A tyrosine sits on a helix of this target, with small and greasy side chains to one side and a run of charged ones to the other. The protein is a PadR family transcriptional regulator from Mycoplasmatota, and the binder facing it is a nanobody.

Target: MISSDVIRGHIDTIILNLLTDKDMYGYELVSVIKEKSNSLFNIKEATLYSVLQRLETKELIVSYFGEKSHGRKRRYYKITPLGRAYLKEMIEEWKILKNIMHHMLGVQKDE

Starting nanobody: QVQLQESGGGLVQAGGSLRLSCAGSGRTDGIFAMAWFRQAPGKEREFVSSIDFRDDEIVYRDSVKGRFTIARDNAANAVYLQMNSLKPEDTAVYYCAALDFRYRDVYWGQGTQVTVSS

Predicted starting complex, target first:
């Protein structure tokens, strides 16, 4: 179990990274986050859509509806090239943070 | 703050060329990537090209690949977009964007108009 305050600073990175694999819709993202975190992180739907709106405003992702000629449509999200560049920076920042925490807390690193 | 200023837009006939430039001023030492976007009337803003300063990775929108070239001036935190073989569908306001790690934000210029007549 991890507190939502701790993971809140990394939600953008998680979502951008998931979208590098394929375009996804909102419920799909909720499910994948739960599955990949072994149910340790269950993002609320309202929180997810707030983050998606923020990422879209910054042009880090775009959205589109599925097939326009069919009666059923879902809003899919797609990472942009700008989002991919941002993700690379966020991953490097995370690696630095991980090393800082291991050093300052005196815990053993996994080799 | 980072401020971005685009220049080089104008009116050109189809098949012609333009060179856009974008210069950053202010606190530019946190910029790690720059990009060009464009927005035609009644359409959503769309990605055109980007350059990542950390590994020199360049990306182009498929519809401009081979016609447009992005380049960085390493001395000046500036980027250029050389636009060749211009088509009427390239008509848009072109925006420069910069990614800054310090505030995890995207900075935008005011835009420069490119008009390609048929």
């Amino acid at each position: 179990m991890i507190s939502s305050d701790v993971i809140r600073g990394h939600i953008d990175t998680i979502i951008l990274n998931l979208l590098t694999d394929k375009d996804m819709y909102g419920y799909e993202l909720v499910s994948v986050i739960k599955e990949k975190s072994n149910s340790l992180f269950n993002i609320k739907e309202a929180t997810l859509y707030s983050v998606l709106q923020r990422l879209e405003t910054k042009e880090l992702i775009v959205s589109y509806f599925g097939e326009k000629s069919h009666g059923r449509k879902r809003r899919y999200y797609k990472i942009t090239p700008l989002g991919r560049a941002y993700l690379k920076e966020m991953i490097e920042e995370w690696k630095i943070l991980k090393n800082i925490m291991h050093h300052m807390l005196g815990v053993q690193k996994d080799e | 703050q980072v401020q971005l200023q685009e220049s080089g837009g104008g009116l050109v006939q189809a098949g012609g060329s333009l060179r856009l430039s974008c210069a950053g001023s202010g606190r530019t030492d946190g910029i790690f990537a720059m990009a060009w976007f464009r927005q035609a009337p009644g359409k959503e803003r769309e990605f055109v090209s980007s350059i990542d300063f950390r590994d020199d990775e360049i990306v182009y929108r498929d519809s401009v690949k081979g016609r447009f070239t992005i380049a960085r001036d390493n001395a000046a935190n500036a980027v250029y977009l050389q636009m060749n073989s211009l088509k009427p569908e390239d008509t848009a306001v072109y925006y420069c964007a910069a990614l800054d790690f310090r505030y995890r934000d995207v900075y935008w210029g005011q835009g420069t108009q490119v008009t390609v007549s048929s």

Numbering runs sequentially along each chain, without an antibody scheme. All structures and effects here come from computation, and none has been measured.

The tyrosine is target Y86. Its neighbors include nonpolar P81, L82 and A85 and charged K88, E89 and E93, with K58 and E59 completing the site. The nanobody meets them with its framework and three CDR loops. Each round makes substitutions in the working design, the best nanobody so far.

## Round 1: All three loops

The first variant is A35K + E57Y + F101R. Binder A35 grazes target L82, E57 forms a salt bridge with target K88, and F101 rests against target E89.

The variant is dropped, with far worse predicted binding. It has no reliable placement on the target. A lysine crowded against a leucine or the loss of a salt bridge could be responsible, but the substitutions cannot be separated here.

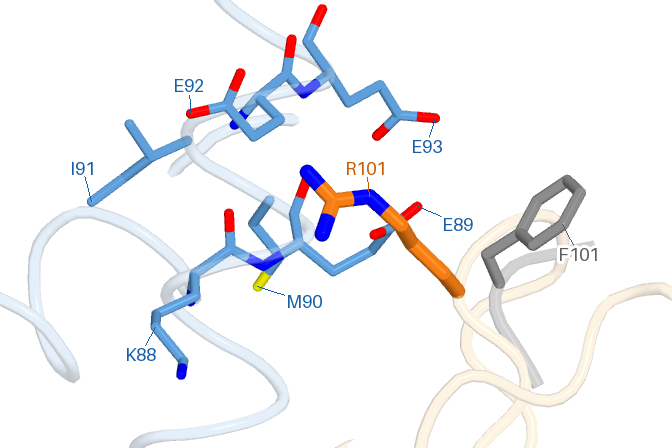
F101R laid onto the earlier pose near target E89, E92 and E93, with the old side chain gray, the new one orange and target residues blue. Each close-up shows one of several predicted models, with close polar atoms joined by dashes; the description keeps to bonds found in a majority of the models.

## Round 2: A pair in CDR2

Next comes S50G + R54L. Binder S50 just reaches target P81. R54 forms a salt bridge with target E89 and a hydrogen bond to the A85 backbone, while lying near the like charge of K88.

Predicted binding falls sharply, and the complex becomes uncertain. Leucine cannot make arginine's polar contacts, and glycine may loosen the loop.

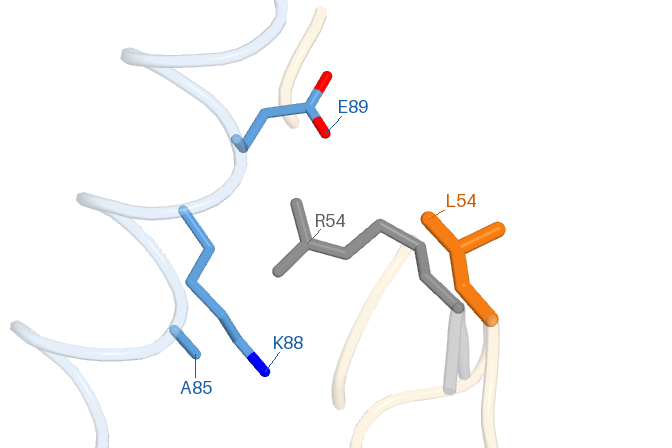
R54L laid onto the earlier pose beside target A85, K88 and E89.

## Round 3: A charge reversal

D105K changes a CDR3 residue whose backbone hydrogen-bonds to target Y86.

What happens to computed binding is that it plunges, leaving no trustworthy pose. A backbone bond does not explain the need for a particular side chain. Perhaps aspartate shapes the loop, or lysine is repelled by nearby target K58.

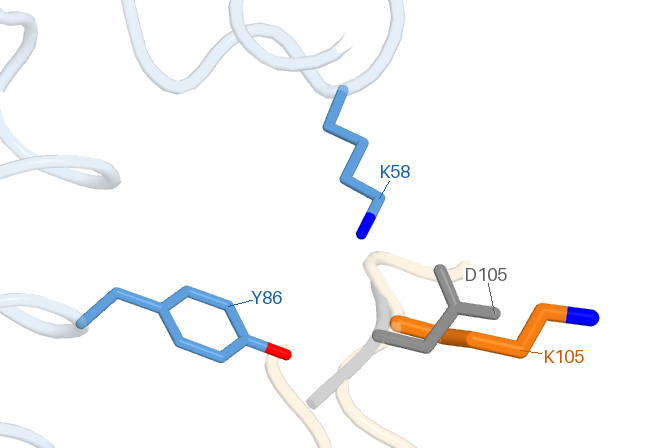
D105K with target K58 and Y86.

## Round 4: A larger ring

F32W enlarges a CDR1 ring that lies against target A85, Y86 and E89.

The prediction places it far below the working design. No dependable arrangement emerges, which suggests that the space against this helix fits phenylalanine but is too tight for tryptophan.

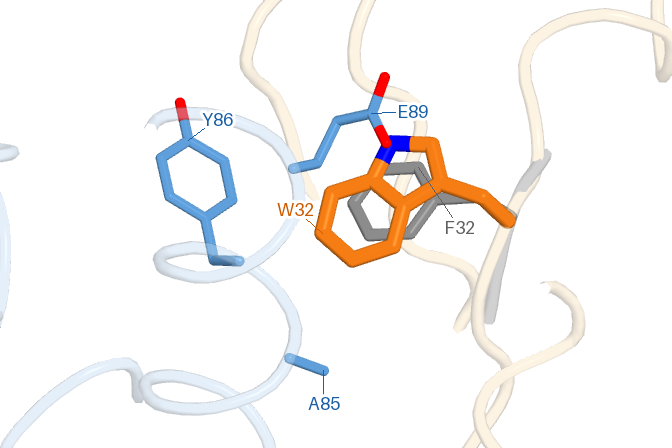
F32W with target A85, Y86 and E89.

## Round 5: Position 101 alone

F101R now appears by itself, replacing the ring that rests on target E89.

This variant is a keeper, predicted to bind better. Arginine preserves the contact and adds a salt bridge to E89, a likely advantage over a neutral ring. The trouble in round 1 therefore probably involved A35K, E57Y or both.

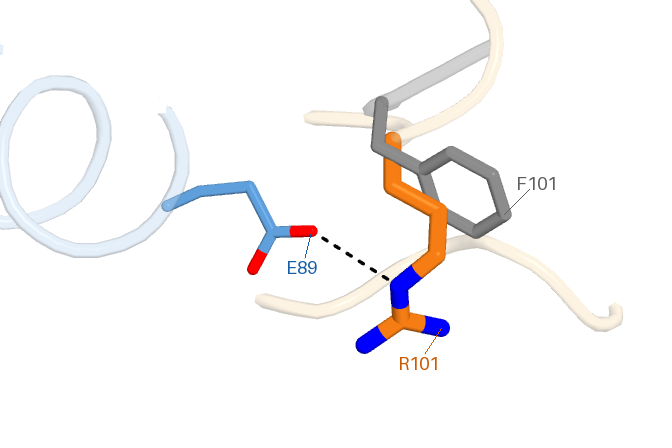
F101R with target E89.

## Round 6: Methionine and alanine

In D52M + L99A, binder D52 starts with a salt bridge to target K88, and L99 touches target L82, A85 and Y86.

Modelled binding goes up, and both substitutions carry forward. M52 lies against target A85 and E89, while A99 only brushes L82 and Y86. Binder R54 shifts toward target E92, giving up its bond to A85 and its closeness to K88. Less crowding or less repulsion might explain the gain, though neither substitution can claim it alone.

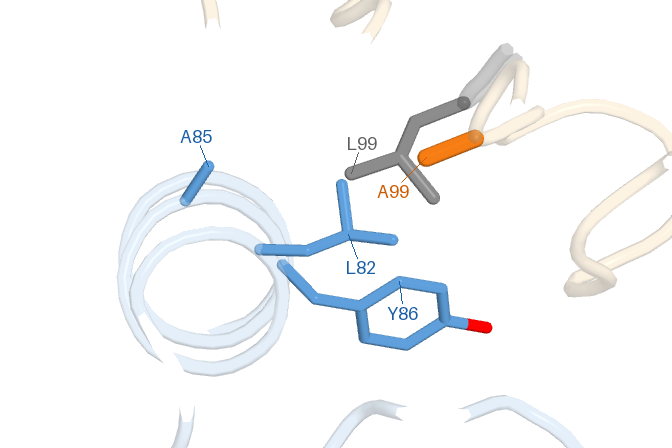
L99A with target L82, A85 and Y86.

## Round 7: Two branched side chains

M52L + R101V replaces the methionine touching target A85 and E89 and the arginine paired with E89.

Expected binding goes down, so the working design stands. L52 contacts target K88 instead, and V101 still touches E89 but cannot form a salt bridge. That loss is a plausible cause, although the leucine may contribute.

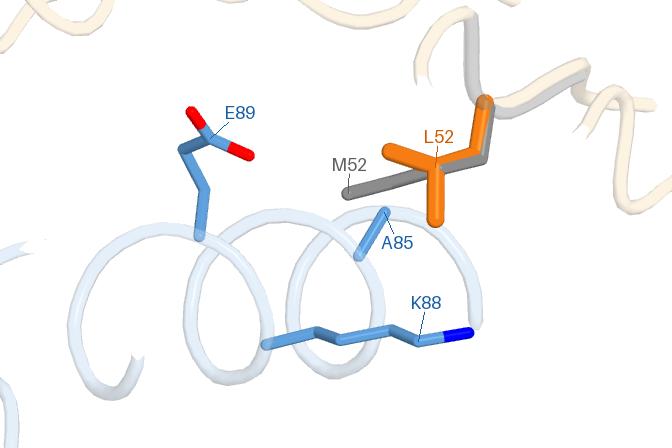
M52L with target A85, K88 and E89.

## Round 8: Along CDR3

This round tries A97G + R104K + V106T. Binder A97 has no lasting target contact. R104 makes backbone hydrogen bonds to target K58 and Y86 and a salt bridge to E93, while V106 leans on target K58 and L82.

The computation places the trio above the working design, and all three stay. K104 keeps arginine's contacts, and G97 remains out of touch. T106 trades its L82 contact for a hydrogen bond to the K58 backbone, and binder A35 and W108 settle against L82. The new bond and the repacking may both help.

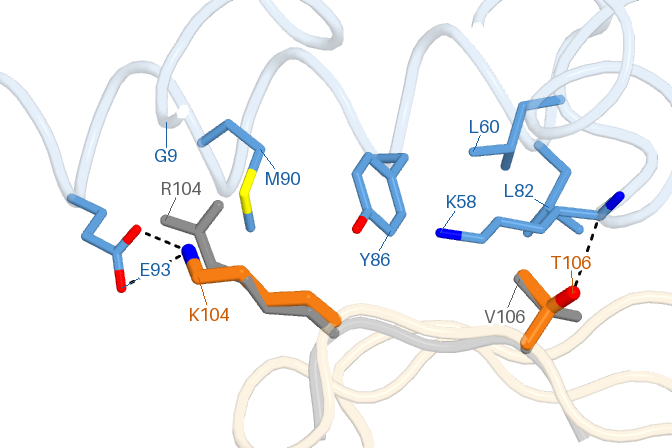
R104K and V106T with target K58, L82, Y86 and E93.

## Round 9: Lysine or arginine

K104R restores the original residue at a position bonded to target K58, Y86 and E93.

The prediction shows no real gain or loss, so lysine stays. Arginine keeps those contacts and adds a hydrogen bond to the backbone of target G9, without apparent benefit. Either positive side chain seems to serve, which points to A97G or V106T for the previous gain.

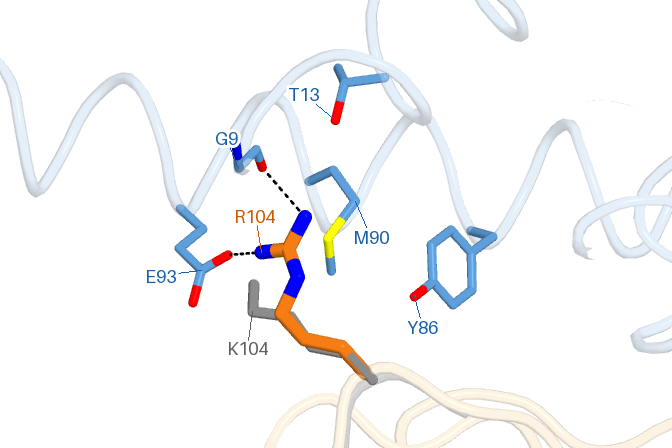
K104R with target G9, Y86 and E93.

## Round 10: Two tryptophans and a serine

The variant is F32W + K104W + D105S. Binder F32 touches target Y86 and E89, K104 pairs with target E93, and D105 now only skims target K58 and Y86.

Predicted binding drops steeply, with no credible pose. F32W was already damaging alone, so this says little about its companions, although W104 necessarily forfeits the salt bridge.

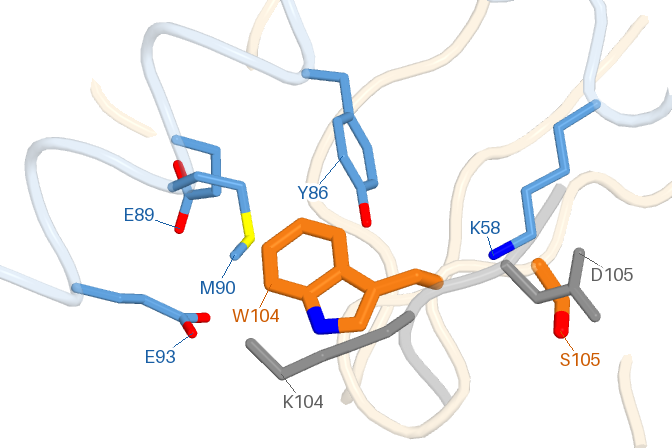
K104W and D105S with target K58, Y86 and E93.

## Round 11: Moving an aspartate

D105S + T106D shifts a negative charge one place along CDR3. Binder D105 is in light contact with target K58 and Y86, and T106 hydrogen-bonds to the K58 backbone.

Computed binding collapses, and the nanobody's position is unresolved. Aspartate at 106 may sit badly beside a backbone carbonyl and greasy target L82. Removing D105 could also disturb the loop.

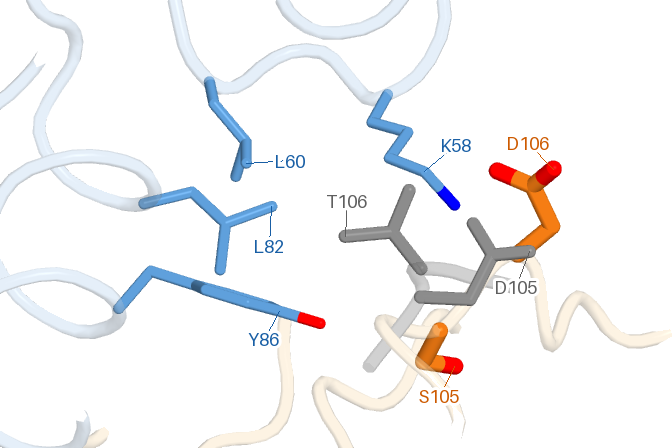
D105S and T106D with target K58, L60, L82 and Y86.

## Round 12: An amide at 52

M52N shortens the side chain lying against target A85 and E89.

The prediction ranks it above the working design, which it replaces. N52 touches only A85, and binder R54 leaves target E92. Fewer contacts do not explain a gain, but a compact, neutral polar group may suit the charged surroundings better than methionine.

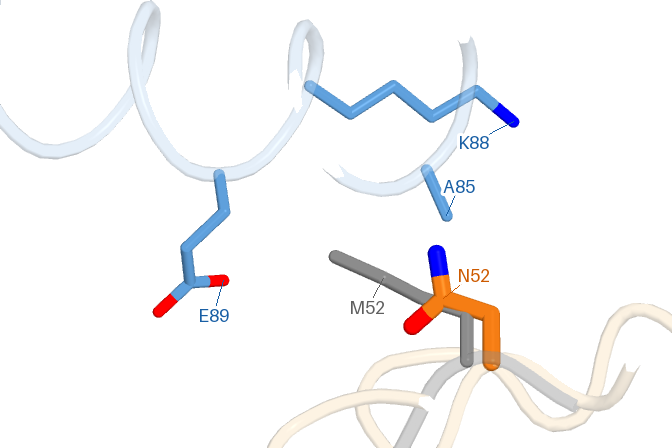
M52N with target A85, K88 and E89.

## Round 13: CDR1 and CDR2 together

F32N + A35V + R54N alters the ring against target Y86 and E89, the alanine against L82 and the arginine paired with E89.

This one is set aside, with much weaker predicted binding and no convincing pose. It removes both aromatic packing and a salt bridge while adding bulk beside L82, and any of these could be costly.

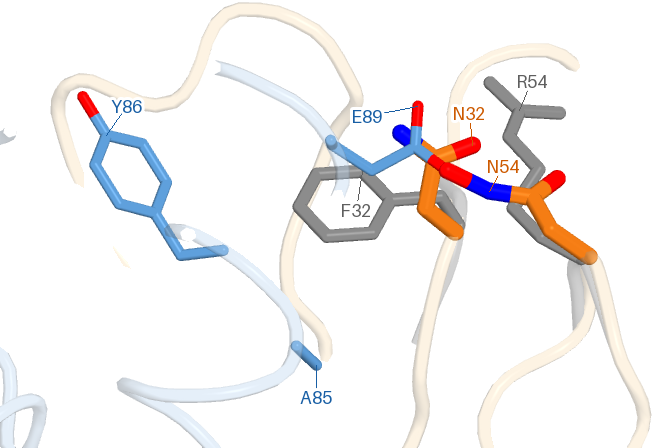
F32N and R54N with target A85, Y86 and E89.

## Round 14: Polar to nonpolar

In N52F + K104V, binder N52 starts against target A85, and K104 is bonded to target K58, Y86 and E93.

Modelled binding is far down. F52 spreads over target A85, K88 and E89. V104 keeps the backbone bond to K58 and touches Y86, but loses the Y86 hydrogen bond and the E93 salt bridge. Elsewhere, binder D105 pairs with K58, R54 reaches E92 and A35 leaves L82. The new contacts apparently cannot offset the lost ones, or the ring is too bulky.

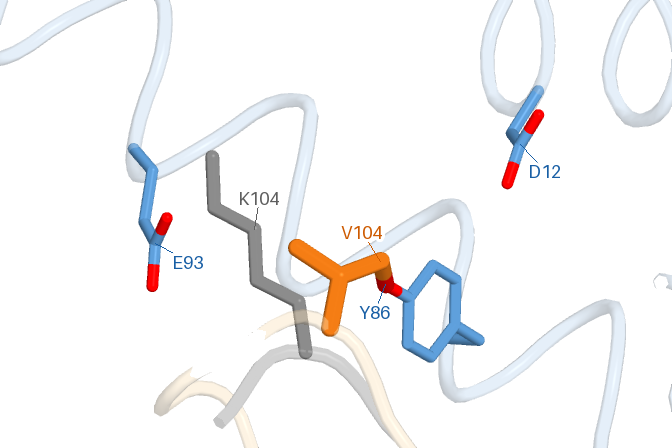
K104V with target D12, Y86 and E93.

## Round 15: Tyrosine and aspartate

R101Y + T106D replaces an arginine that now bridges both target E89 and E93, along with the threonine bonded to target K58.

Expected binding falls a long way, and no pose is well supported. Tyrosine cannot balance the glutamates' charge, but T106D also featured in round 11's collapse, so either may be responsible.

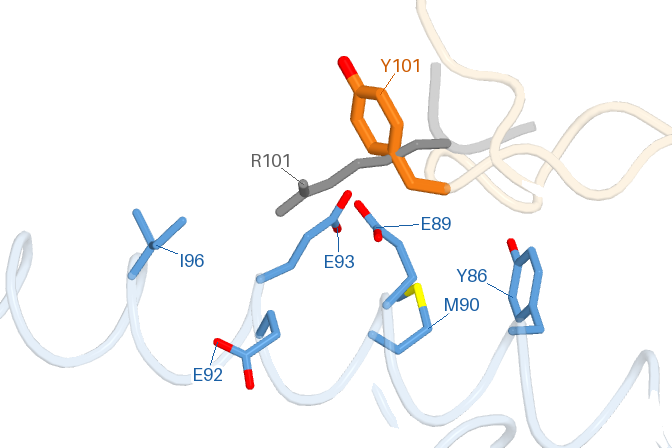
R101Y with target Y86, E89 and E93.

## Round 16: Similar sizes and shapes

The substitutions are R54N + D55E + T106V. Binder R54 pairs with target E89, D55 pairs with target K88, and T106 bonds to the target K58 backbone.

The prediction puts this below the working design. N54 makes a hydrogen bond to E89 in place of the salt bridge, and E55 keeps the K88 pairing. V106 touches K58, L60 and L82 but loses the backbone bond. The polar losses at 54 and 106 are the likelier causes.

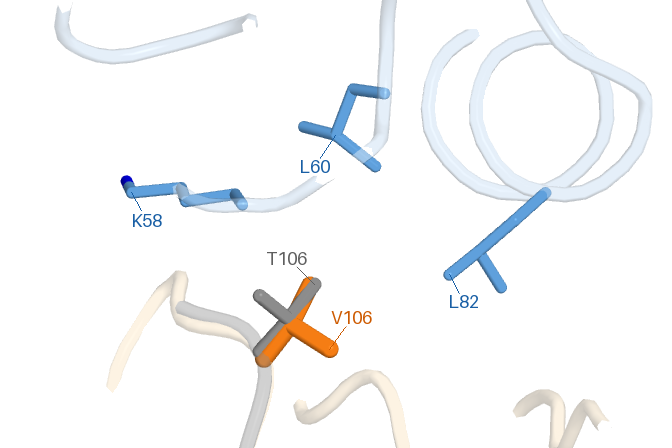
T106V with target K58, L60 and L82.

## What this target wants

The best design is the one from round 12, carrying D52N + A97G + L99A + F101R + R104K + V106T. It has a confidently modelled interface and far better predicted binding than the start.

Final nanobody: QVQLQESGGGLVQAGGSLRLSCAGSGRTDGIFAMAWFRQAPGKEREFVSSINFRDDEIVYRDSVKGRFTIARDNAANAVYLQMNSLKPEDTAVYYCGAADRRYKDTYWGQGTQVTVSS

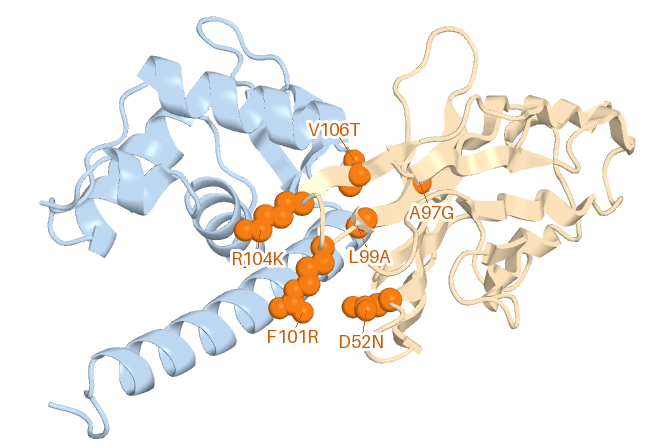
The final complex, with the target pale blue, the binder pale orange and the side chains that differ from the start as orange spheres.

The predictions favor matching the target's charges. Binder R54, R101 and either lysine or arginine at 104 face target E89 and E93, while binder D55 and E57 face K88. The clearest single lesson in charge is arginine over phenylalanine at 101.

The nonpolar patch seems to want a close fit: binder F32 against target Y86, A35, F37 and W108 against L82, and F47 and V59 against P81. Framework R45 pairs with target E59. The framework contacts were never varied, so their importance is inferred from the structure.

The predictions also prefer asparagine to methionine at 52. Threonine at 106 and the small residues at 97 and 99 belong to favorable combinations, without separate evidence for each. Avoid tryptophan at 32 and lysine at 105, each heavily penalized alone. Be wary, too, of aspartate at 106 and of removing the positive charge at 54, 101 or 104, since every combination that did so had worse predicted binding.